The target is an acyl carrier protein from Bordetella, a member of a family of small proteins that carry acyl chains between enzymes. The binder is a nanobody, and both chains are numbered sequentially, with no antibody numbering scheme.

Target sequence: MATLPDTPVLREKLAAIIARTCRCEPAPLLDNHAFASVIEQFDSLAILEILLEIETEFGLSTDEMLPAEHHVGAQEFTSVFPRNLDDLAAYMRQVHARRPANTTQVSP

Starting nanobody: QLQLVESGGGLVQAGGSLRLSCTASGSVHLMGWFRQGPGKEREFVAVIEVEGGITIYVDSVKGRFTISRDNAKNTLYLQMNSLKSEDTAVYYCAAIVDPNSWLFYWGKGTRVTVSS

Co-folded model of the target and the binder:
């Protein structure tokens, strides 16, 4: 996917992904409640599962979404996954904005 | 600091098999494999949750690759069958120690080359 949807559409899609993946209700996610308060086992495995579904839906690779050792702009996010839906959507926009250098794989 | 040591990479013909190993120096919550092919971004391959044994694979390797562990040796394995040229990559062992942290520890990688 060349671009992310606008924020309202992105939020709806993310809520659906997380609700399906983690077997929780989407409404509290859309109300921006913390993932840890909505998802029973919100740990590294749950996060990885969410990232794989995000990759399937939006084309952002799981590796791009992982914290980078030297990622300057992610200091508040370095060792901690986004806490709620709005933080996740904002993080995805940051990751997506970094992608212009990632067009080498099919270029002649 | 946690150390991860990969082994088992090499040159193999398409359709062949190879088994990668990764030994961790301490306790881990998740262990898995990422790979980086020539001129490509690093991509997720497979992960196993140590305690529960739950596994996740990227779709492109499902049915061909099997991730497993030897708890006594603290060693992760990736059995790669029906290898394709697209599987050519440096394979990196990765681990998370703290289930509430998003910090990955990385091995140095082991090279797998699949010739046609």
């Amino acid at each position: 996917m060349a671009t992310l949807p606008d924020t309202p559409v992105l939020r709806e899609k993310l809520a659906a992904i997380i609700a399906r993946t983690c077997r929780c209700e989407p409404a509290p996610l859309l109300d921006n409640h913390a993932f840890a308060s909505v998802i029973e086992q919100f740990d590294s495995l749950a996060i990885l599962e969410i990232l794989l579904e995000i990759e399937t839906e939006f084309g952002l690779s799981t590796d791009e979404m992982l914290p980078a050792e030297h990622h300057v702009g992610a200091q508040e996010f370095t060792s901690v996954f986004p806490r709620n839906l709005d933080d996740l959507a904002a993080y995805m926009r940051q990751v997506h904005a970094r992608r212009p250098a990632n067009t080498t794989q099919v270029s002649p | 600091q946690l150390q991860l040591v990969e082994s088992g990479g090499g040159l193999v013909q398409a359709g062949g098999s190879l088994r990668l190993s990764c030994t961790a120096s301490g306790s881990v919550h998740l262990m898995g494999w990422f790979r980086q092919g020539p001129g490509k971004e690093r991509e997720f391959v497979a992960v196993i949750e140590v305690e529960g044994g739950i596994t996740i694979y990227v779709d492109s390797v499902k049915g061909r690759f099997t991730i497993s562990r030897d708890n006594a040796k603290n060693t992760l394995y990736l059995q790669m069958n029906s290898l394709k040229s697209e599987d050519t990559a440096v394979y990196y062992c990765a681990a998370i120690v703290d289930p509430n942290s998003w910090l990955f520890y990385w091995g140095k990688g082991t090279r797998v080359t699949v010739s046609s």

The site on the target spans helices and adjoining loops, where hydrophobic residues such as Leu45, Leu48, Leu52 and Leu66 lie among Ser44 and the acidic Asp43, Glu49 and Asp63. However plausible they look, all structures and binding effects here are computed, not measured. Each round makes a substitution in the baseline, the best design so far.

## Round 1: Glu49Trp

The binder's Glu49 sits close to a like charge, target Asp43. Introducing Glu49Trp greatly decreases predicted affinity, and the variant has no reliable binding pose. Removing a repulsion sounds attractive, but the large indole ring may not fit the space that glutamate occupies.

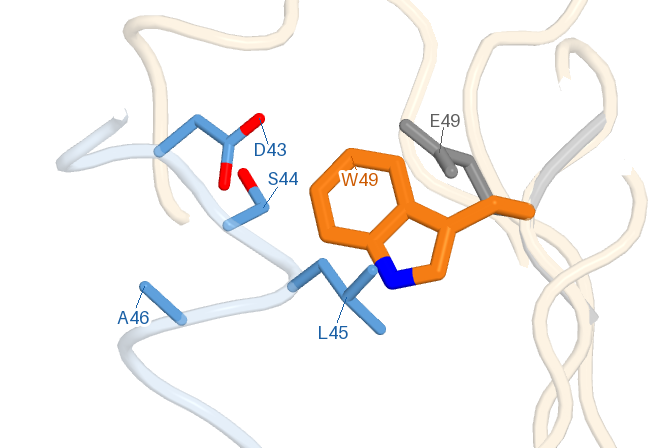
Glu49Trp laid onto the baseline pose near target Asp43, Ser44 and Leu45, with the old side chain gray, the new one orange and target residues blue. Only one of the repeated predictions is pictured each time, with dashes for its possible hydrogen bonds; the description keeps to bonds found in a majority of the models.

## Round 2: Trp102Asp

Binder Trp102 rests against target Ile47, Leu51, Leu66, Pro67 and Phe81. The predicted outcome of Trp102Asp for target engagement is a large loss, with no dependable placement of the nanobody. A short, charged side chain probably leaves this hydrophobic patch uncovered and is itself costly to bury.

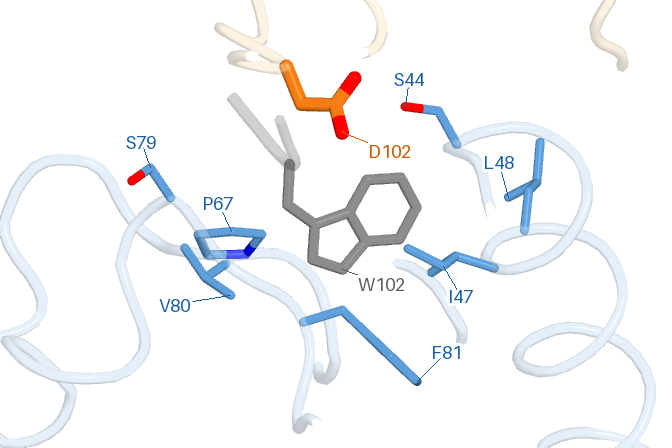
Trp102Asp laid onto the baseline pose among target Ile47, Leu48, Pro67 and Phe81.

## Round 3: Leu30Trp

Consider Leu30Trp, which enlarges a binder residue lying against target Ser44 and Leu45. Relative to the baseline, predicted affinity is lowered. No trustworthy pose emerges, so crowding by the larger ring is only a possible explanation.

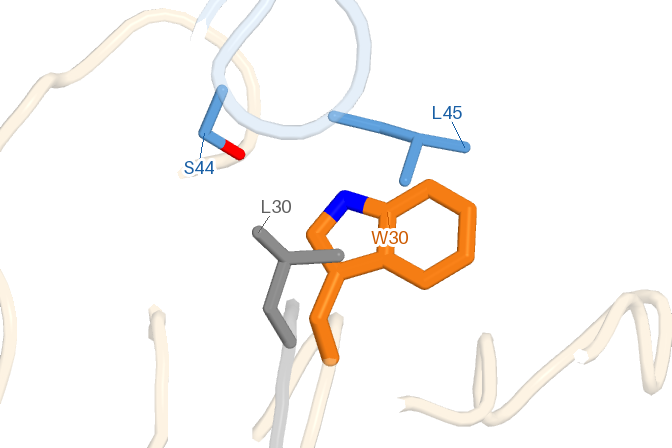
Leu30Trp beside target Ser44 and Leu45.

## Round 4: Phe104Glu

Binder Phe104 leans on target Leu66. The Phe104Glu variant is predicted to associate with the target less readily than the baseline, and its bound arrangement is uncertain. A carboxylate prefers water to a leucine neighbour, so the substitution likely gives up useful nonpolar contact.

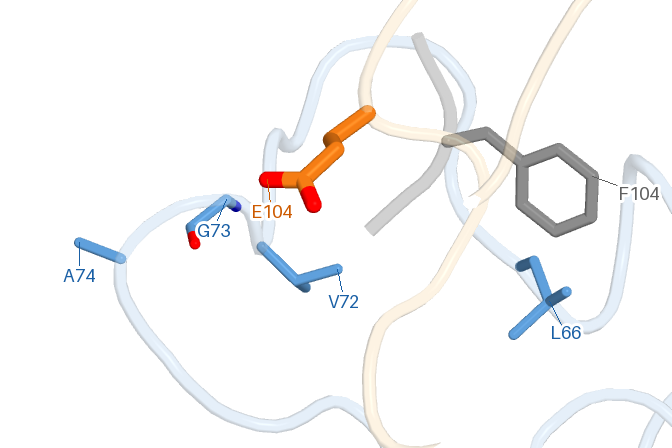
Phe104Glu with target Leu66, Val72, Gly73 and Ala74.

## Round 5: Val47Lys

Val47, in the nanobody framework, touches target Leu48. Once Val47Lys is made, the modelled interaction is severely undermined, and no convincing complex forms. Lysine is longer than valine and charged, and probably cannot keep its amino group solvated in this nonpolar spot.

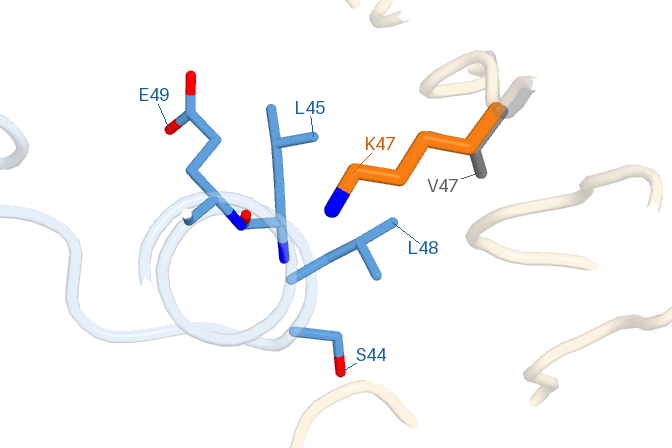
Val47Lys laid onto the baseline pose near target Leu45, Leu48 and Glu49.

## Round 6: Leu30Tyr

The baseline is still the starting design, with Leu30 against target Ser44 and Leu45. Introducing Leu30Tyr decreases predicted affinity and leaves the pose unresolved. Together with the tryptophan result, this suggests that a broad aromatic ring fits here less well than compact leucine.

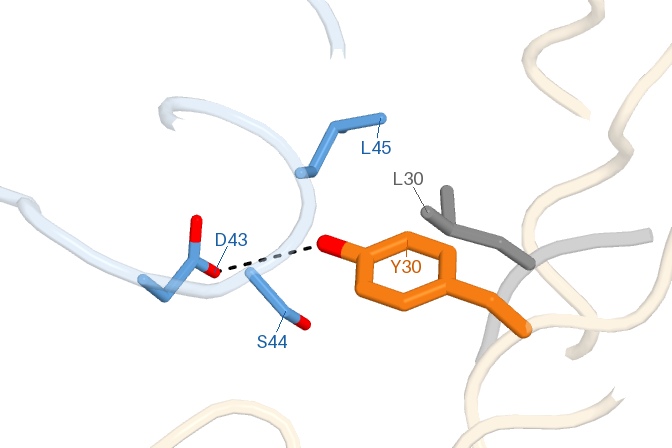
Leu30Tyr near target Asp43, Ser44 and Leu45.

## Round 7: His29Phe

Binder His29 only grazes target Asp43, Ser44 and Leu45. The computed outcome of His29Phe is an improvement in engagement, and this variant becomes the baseline.

Phe29 settles against target Asp43 and Leu45. Elsewhere, binder Trp102 gains contact with target Ser44, and binder Glu49 is no longer close to the like charge of Asp43. The less polar ring plausibly covers Leu45 better, though these neighbouring adjustments may also contribute.

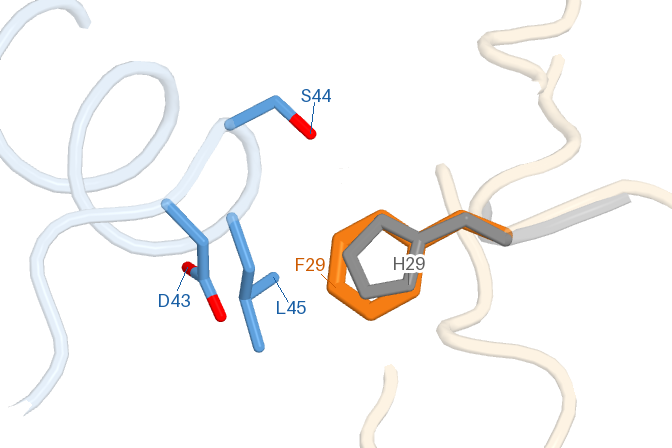
His29Phe beside target Asp43, Ser44 and Leu45.

## Round 8: Glu49Tyr

Consider Glu49Tyr, at a binder position that now touches target Leu45. Predicted affinity falls far below that of the baseline, and the nanobody cannot be placed reliably. Both aromatic replacements have fared badly, which could reflect limited room or a role for glutamate that its contacts do not reveal.

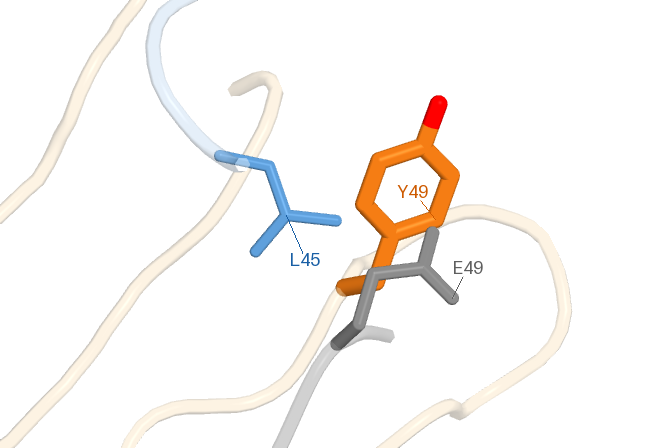
Glu49Tyr in the binder, next to target Leu45.

## Round 9: Ile54Trp

Binder Ile54 also lies against target Leu45. The Ile54Trp variant is expected to associate less readily than the baseline.

Trp54 keeps the Leu45 contact and adds a hydrogen bond to target Glu49, but the nanobody shifts. Its Leu103 reaches target Phe77, while its Trp102 loses target Phe81 and its Glu41 approaches the like charge of target Asp63. These distant costs appear to outweigh the local gain.

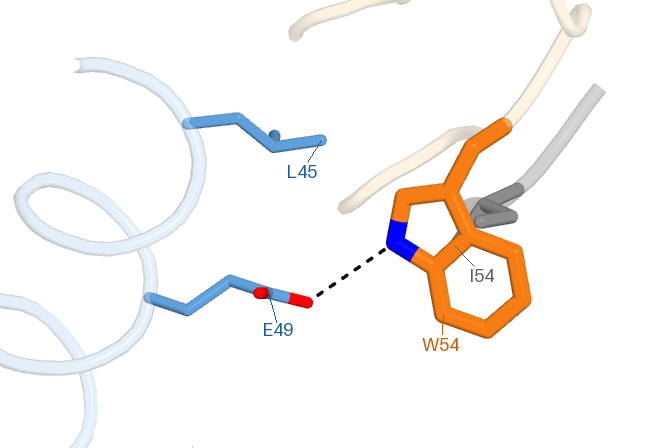
Ile54Trp with target Leu45 and Glu49.

## Round 10: Phe29Tyr

Binder Phe29 contacts target Asp43 and Leu45. Once Phe29Tyr is made, the predicted interaction is preserved at about the baseline level, and phenylalanine stays. Tyr29 retains both contacts and forms a hydrogen bond with Asp43. That bond may merely replace bonds to water, leaving the shared ring to do the work.

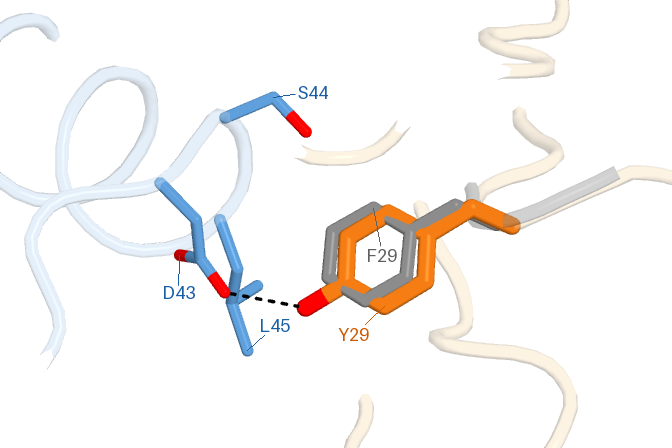
Phe29Tyr alongside target Asp43, Ser44 and Leu45.

## Round 11: Trp102Pro

Binder Trp102 now nestles among target Ser44, Ile47, Leu51, Leu66, Pro67, Ser79 and Phe81, and shares a backbone hydrogen bond with Ser79. Introducing Trp102Pro sharply decreases predicted affinity, and no credible pose remains. Proline constrains the backbone and lacks an amide hydrogen. Like aspartate, it is also much smaller than tryptophan, so lost packing is the likely common cause.

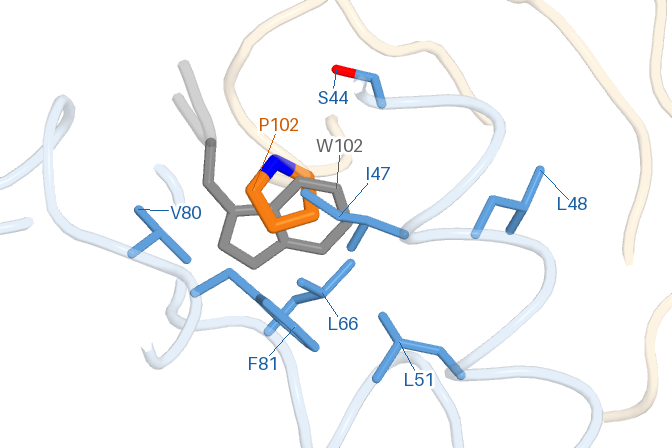
Trp102Pro among target Ile47, Leu48, Leu51, Leu66 and Phe81.

## Round 12: Ser101Val

In the baseline, binder Ser101 makes only glancing contact with target Ser44. The predicted outcome of Ser101Val is improved engagement, and it is carried forward with Phe29.

Val101 is just as marginal a partner for Ser44, although binder Phe29 now rests against that residue. Direct contacts do not explain the gain. The branched valine may help shape the loop that carries Trp102.

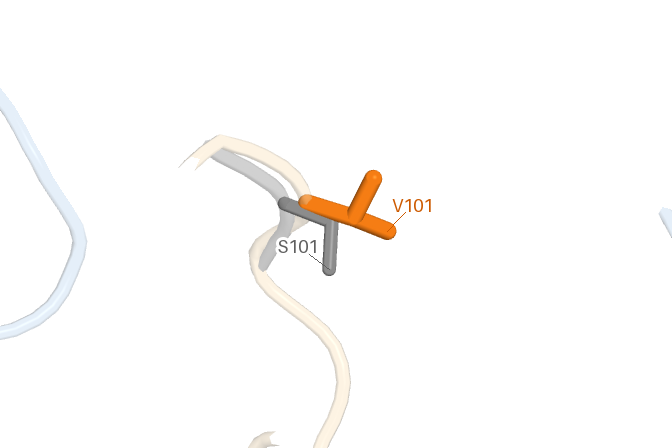
Ser101Val, with no target residue near enough to be drawn.

## Round 13: Val101His

Consider Val101His, at the same binder position on the fringe of target Ser44. Relative to the new baseline, computed affinity is lowered. Histidine also just brushes Ser44, so the contacts offer no explanation, though a preference of the loop for valine would fit both rounds.

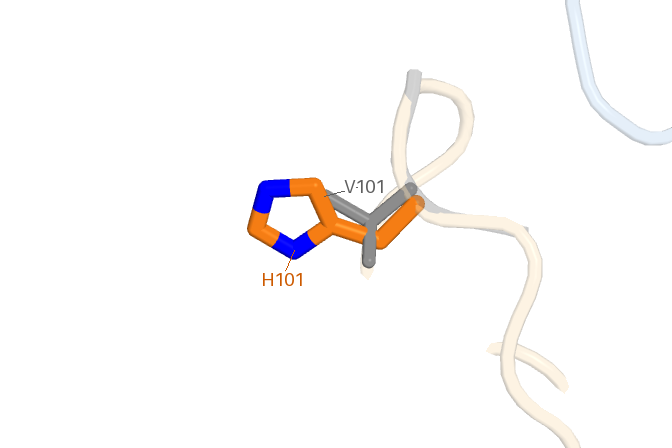
Val101His, with no target residue within drawing range.

## Round 14: Phe29Leu

Binder Phe29 now covers target Asp43, Ser44 and Leu45. The Phe29Leu variant is predicted to associate far less readily than the baseline and has no well-defined pose. Hydrophobicity alone seems insufficient here, and the flat face of a ring probably matters.

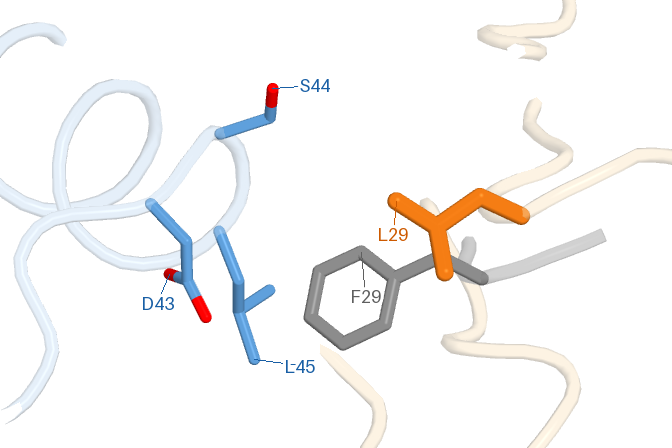
Phe29Leu near target Asp43, Ser44 and Leu45.

## Round 15: Leu30Lys

Binder Leu30 still meets target Ser44 and Leu45. Once Leu30Lys is made, the predicted interaction is badly undermined, with no secure placement on the target. Although target Asp43 is nearby, the position seems to need nonpolar packing more than an opposite charge.

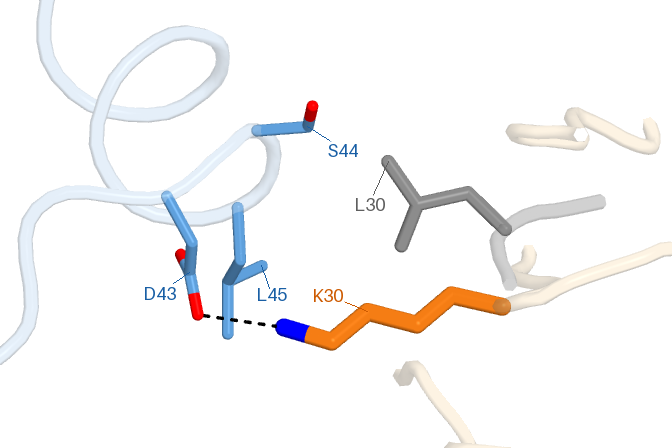
Leu30Lys with target Asp43, Ser44 and Leu45.

## Round 16: Ile56Tyr

Binder Ile56 lies against target Glu49. Introducing Ile56Tyr decreases modelled affinity.

Tyr56 hydrogen-bonds to that glutamate and touches both it and target Leu52. The pose shifts, adding hydrogen bonds from the backbone of binder Val101 to target Ser44 and from binder Trp106 to target Glu69, while binder Ile54 leaves target Leu45. Accommodating the ring may disturb the fit more than the new bonds repay.

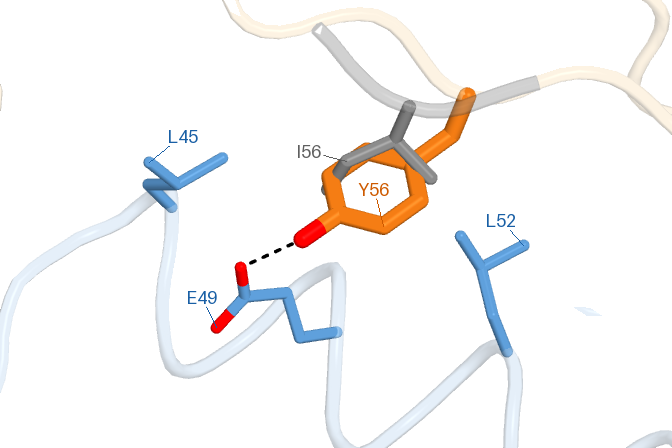
Ile56Tyr beside target Leu45, Glu49 and Leu52.

## Round 17: Leu30Trp

Leu30Trp is now made in the binder carrying Phe29 and Val101, again replacing the leucine that touches target Ser44 and Leu45. The predicted outcome for engagement is a large loss.

Trp30 forms a hydrogen bond with Ser44 but gives up the leucine's packing, and neighbouring Phe29 loses its Ser44 contact. Binder Glu41 and Phe44 gain contacts with target Glu64 and Leu48, respectively. As before, the ring is probably too bulky for this position.

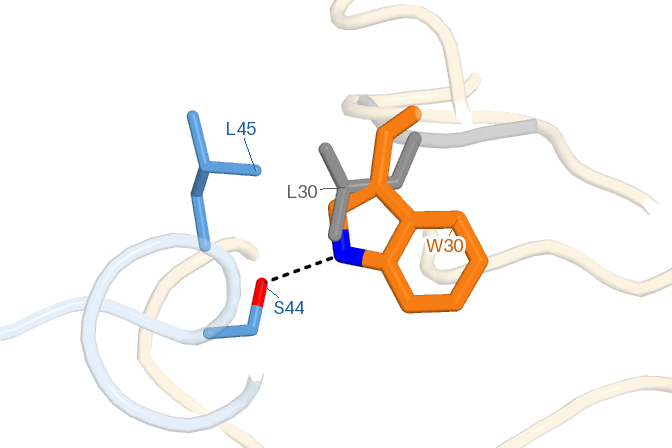
Leu30Trp next to target Ser44 and Leu45.

## Round 18: Phe29Arg

Consider Phe29Arg, which replaces the binder ring lying over target Asp43, Ser44 and Leu45. Predicted affinity is greatly lowered relative to the baseline. Arg29 holds no lasting contact with the target, even with Asp43, although binder Ile56 picks up target Leu45. Losing the ring's packing is the likely cost.

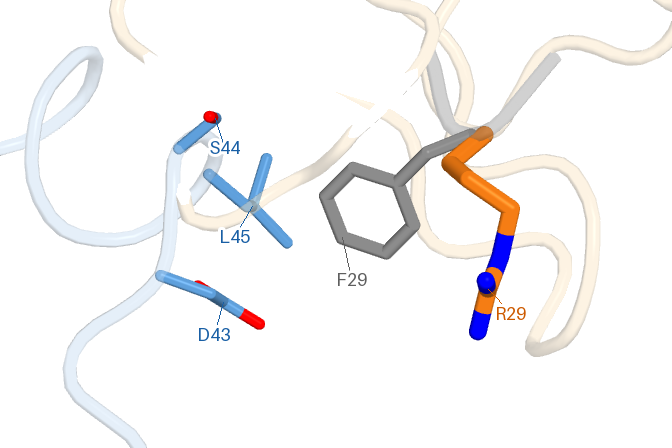
Phe29Arg with target Asp43, Ser44 and Leu45.

## Round 19: Asp98Ala

Binder Asp98 scarcely reaches target Ser44. The Asp98Ala variant is predicted to associate more readily than the baseline, and the substitution is kept.

Ala98 likewise only skims Ser44, and binder Ile54 loses its contact with target Leu45, so the contacts do not account for the gain. Removing a negative charge near an acidic surface may help, as might a change in the loop's preferred shape.

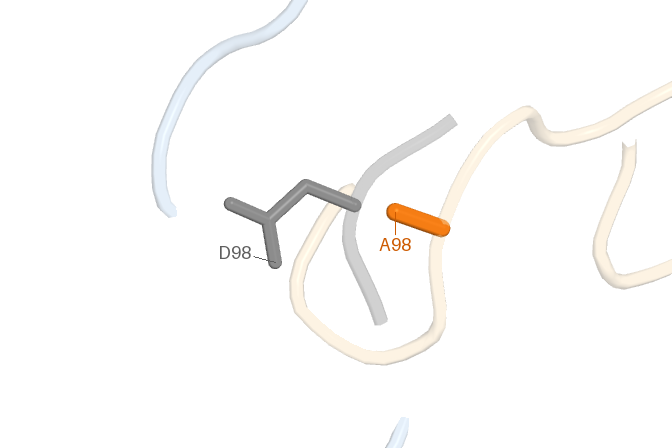
Asp98Ala, with no target residue close enough to be shown.

## The final design

The best design overall carries His29Phe/Asp98Ala/Ser101Val. Its predicted binding is far better than that of the starting nanobody, and its interface is modelled with moderate confidence.

Final nanobody: QLQLVESGGGLVQAGGSLRLSCTASGSVFLMGWFRQGPGKEREFVAVIEVEGGITIYVDSVKGRFTISRDNAKNTLYLQMNSLKSEDTAVYYCAAIVAPNVWLFYWGKGTRVTVSS

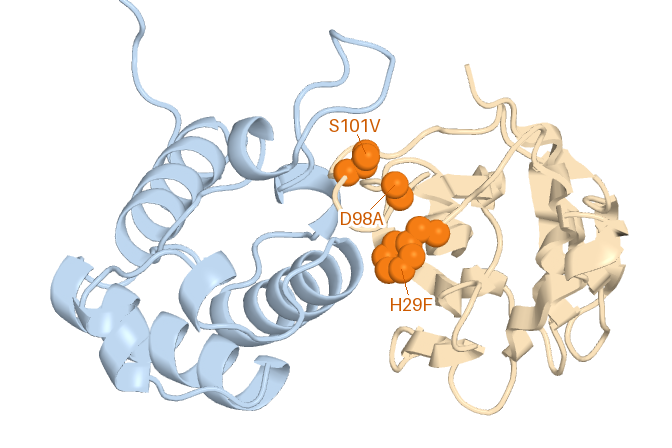
The whole final complex, with the target pale blue, the binder pale orange and the His29Phe/Asp98Ala/Ser101Val side chains as orange spheres.

## What this target wants from a binder

The predictions favor well-fitted hydrophobic side chains in two areas. In one, binder Trp102 covers a patch that includes target Ile47, Leu48, Leu51, Leu66, Pro67, Phe77 and Phe81, supported by binder Phe104 on Leu66 and binder Val47 on Leu48. In the other, around target Leu45, they favor phenylalanine or tyrosine at binder position 29 and leucine at position 30. Binder Arg42 forms a salt bridge with target Asp63, though no substitution tests its value.

In the binder's long loop, the predictions favor alanine over aspartate at position 98, and valine over serine or histidine at position 101. These effects may be indirect, although Val101 does touch target Ala74 in the final model.

The predictions argue against the charged replacements tried at binder positions 29, 30, 47, 102 and 104, against giving up the ring at 29 or 102, and against bulky aromatics at 30, 49, 54 and 56. They favor preserving the existing nonpolar fit over enlarging a side chain to gain a hydrogen bond.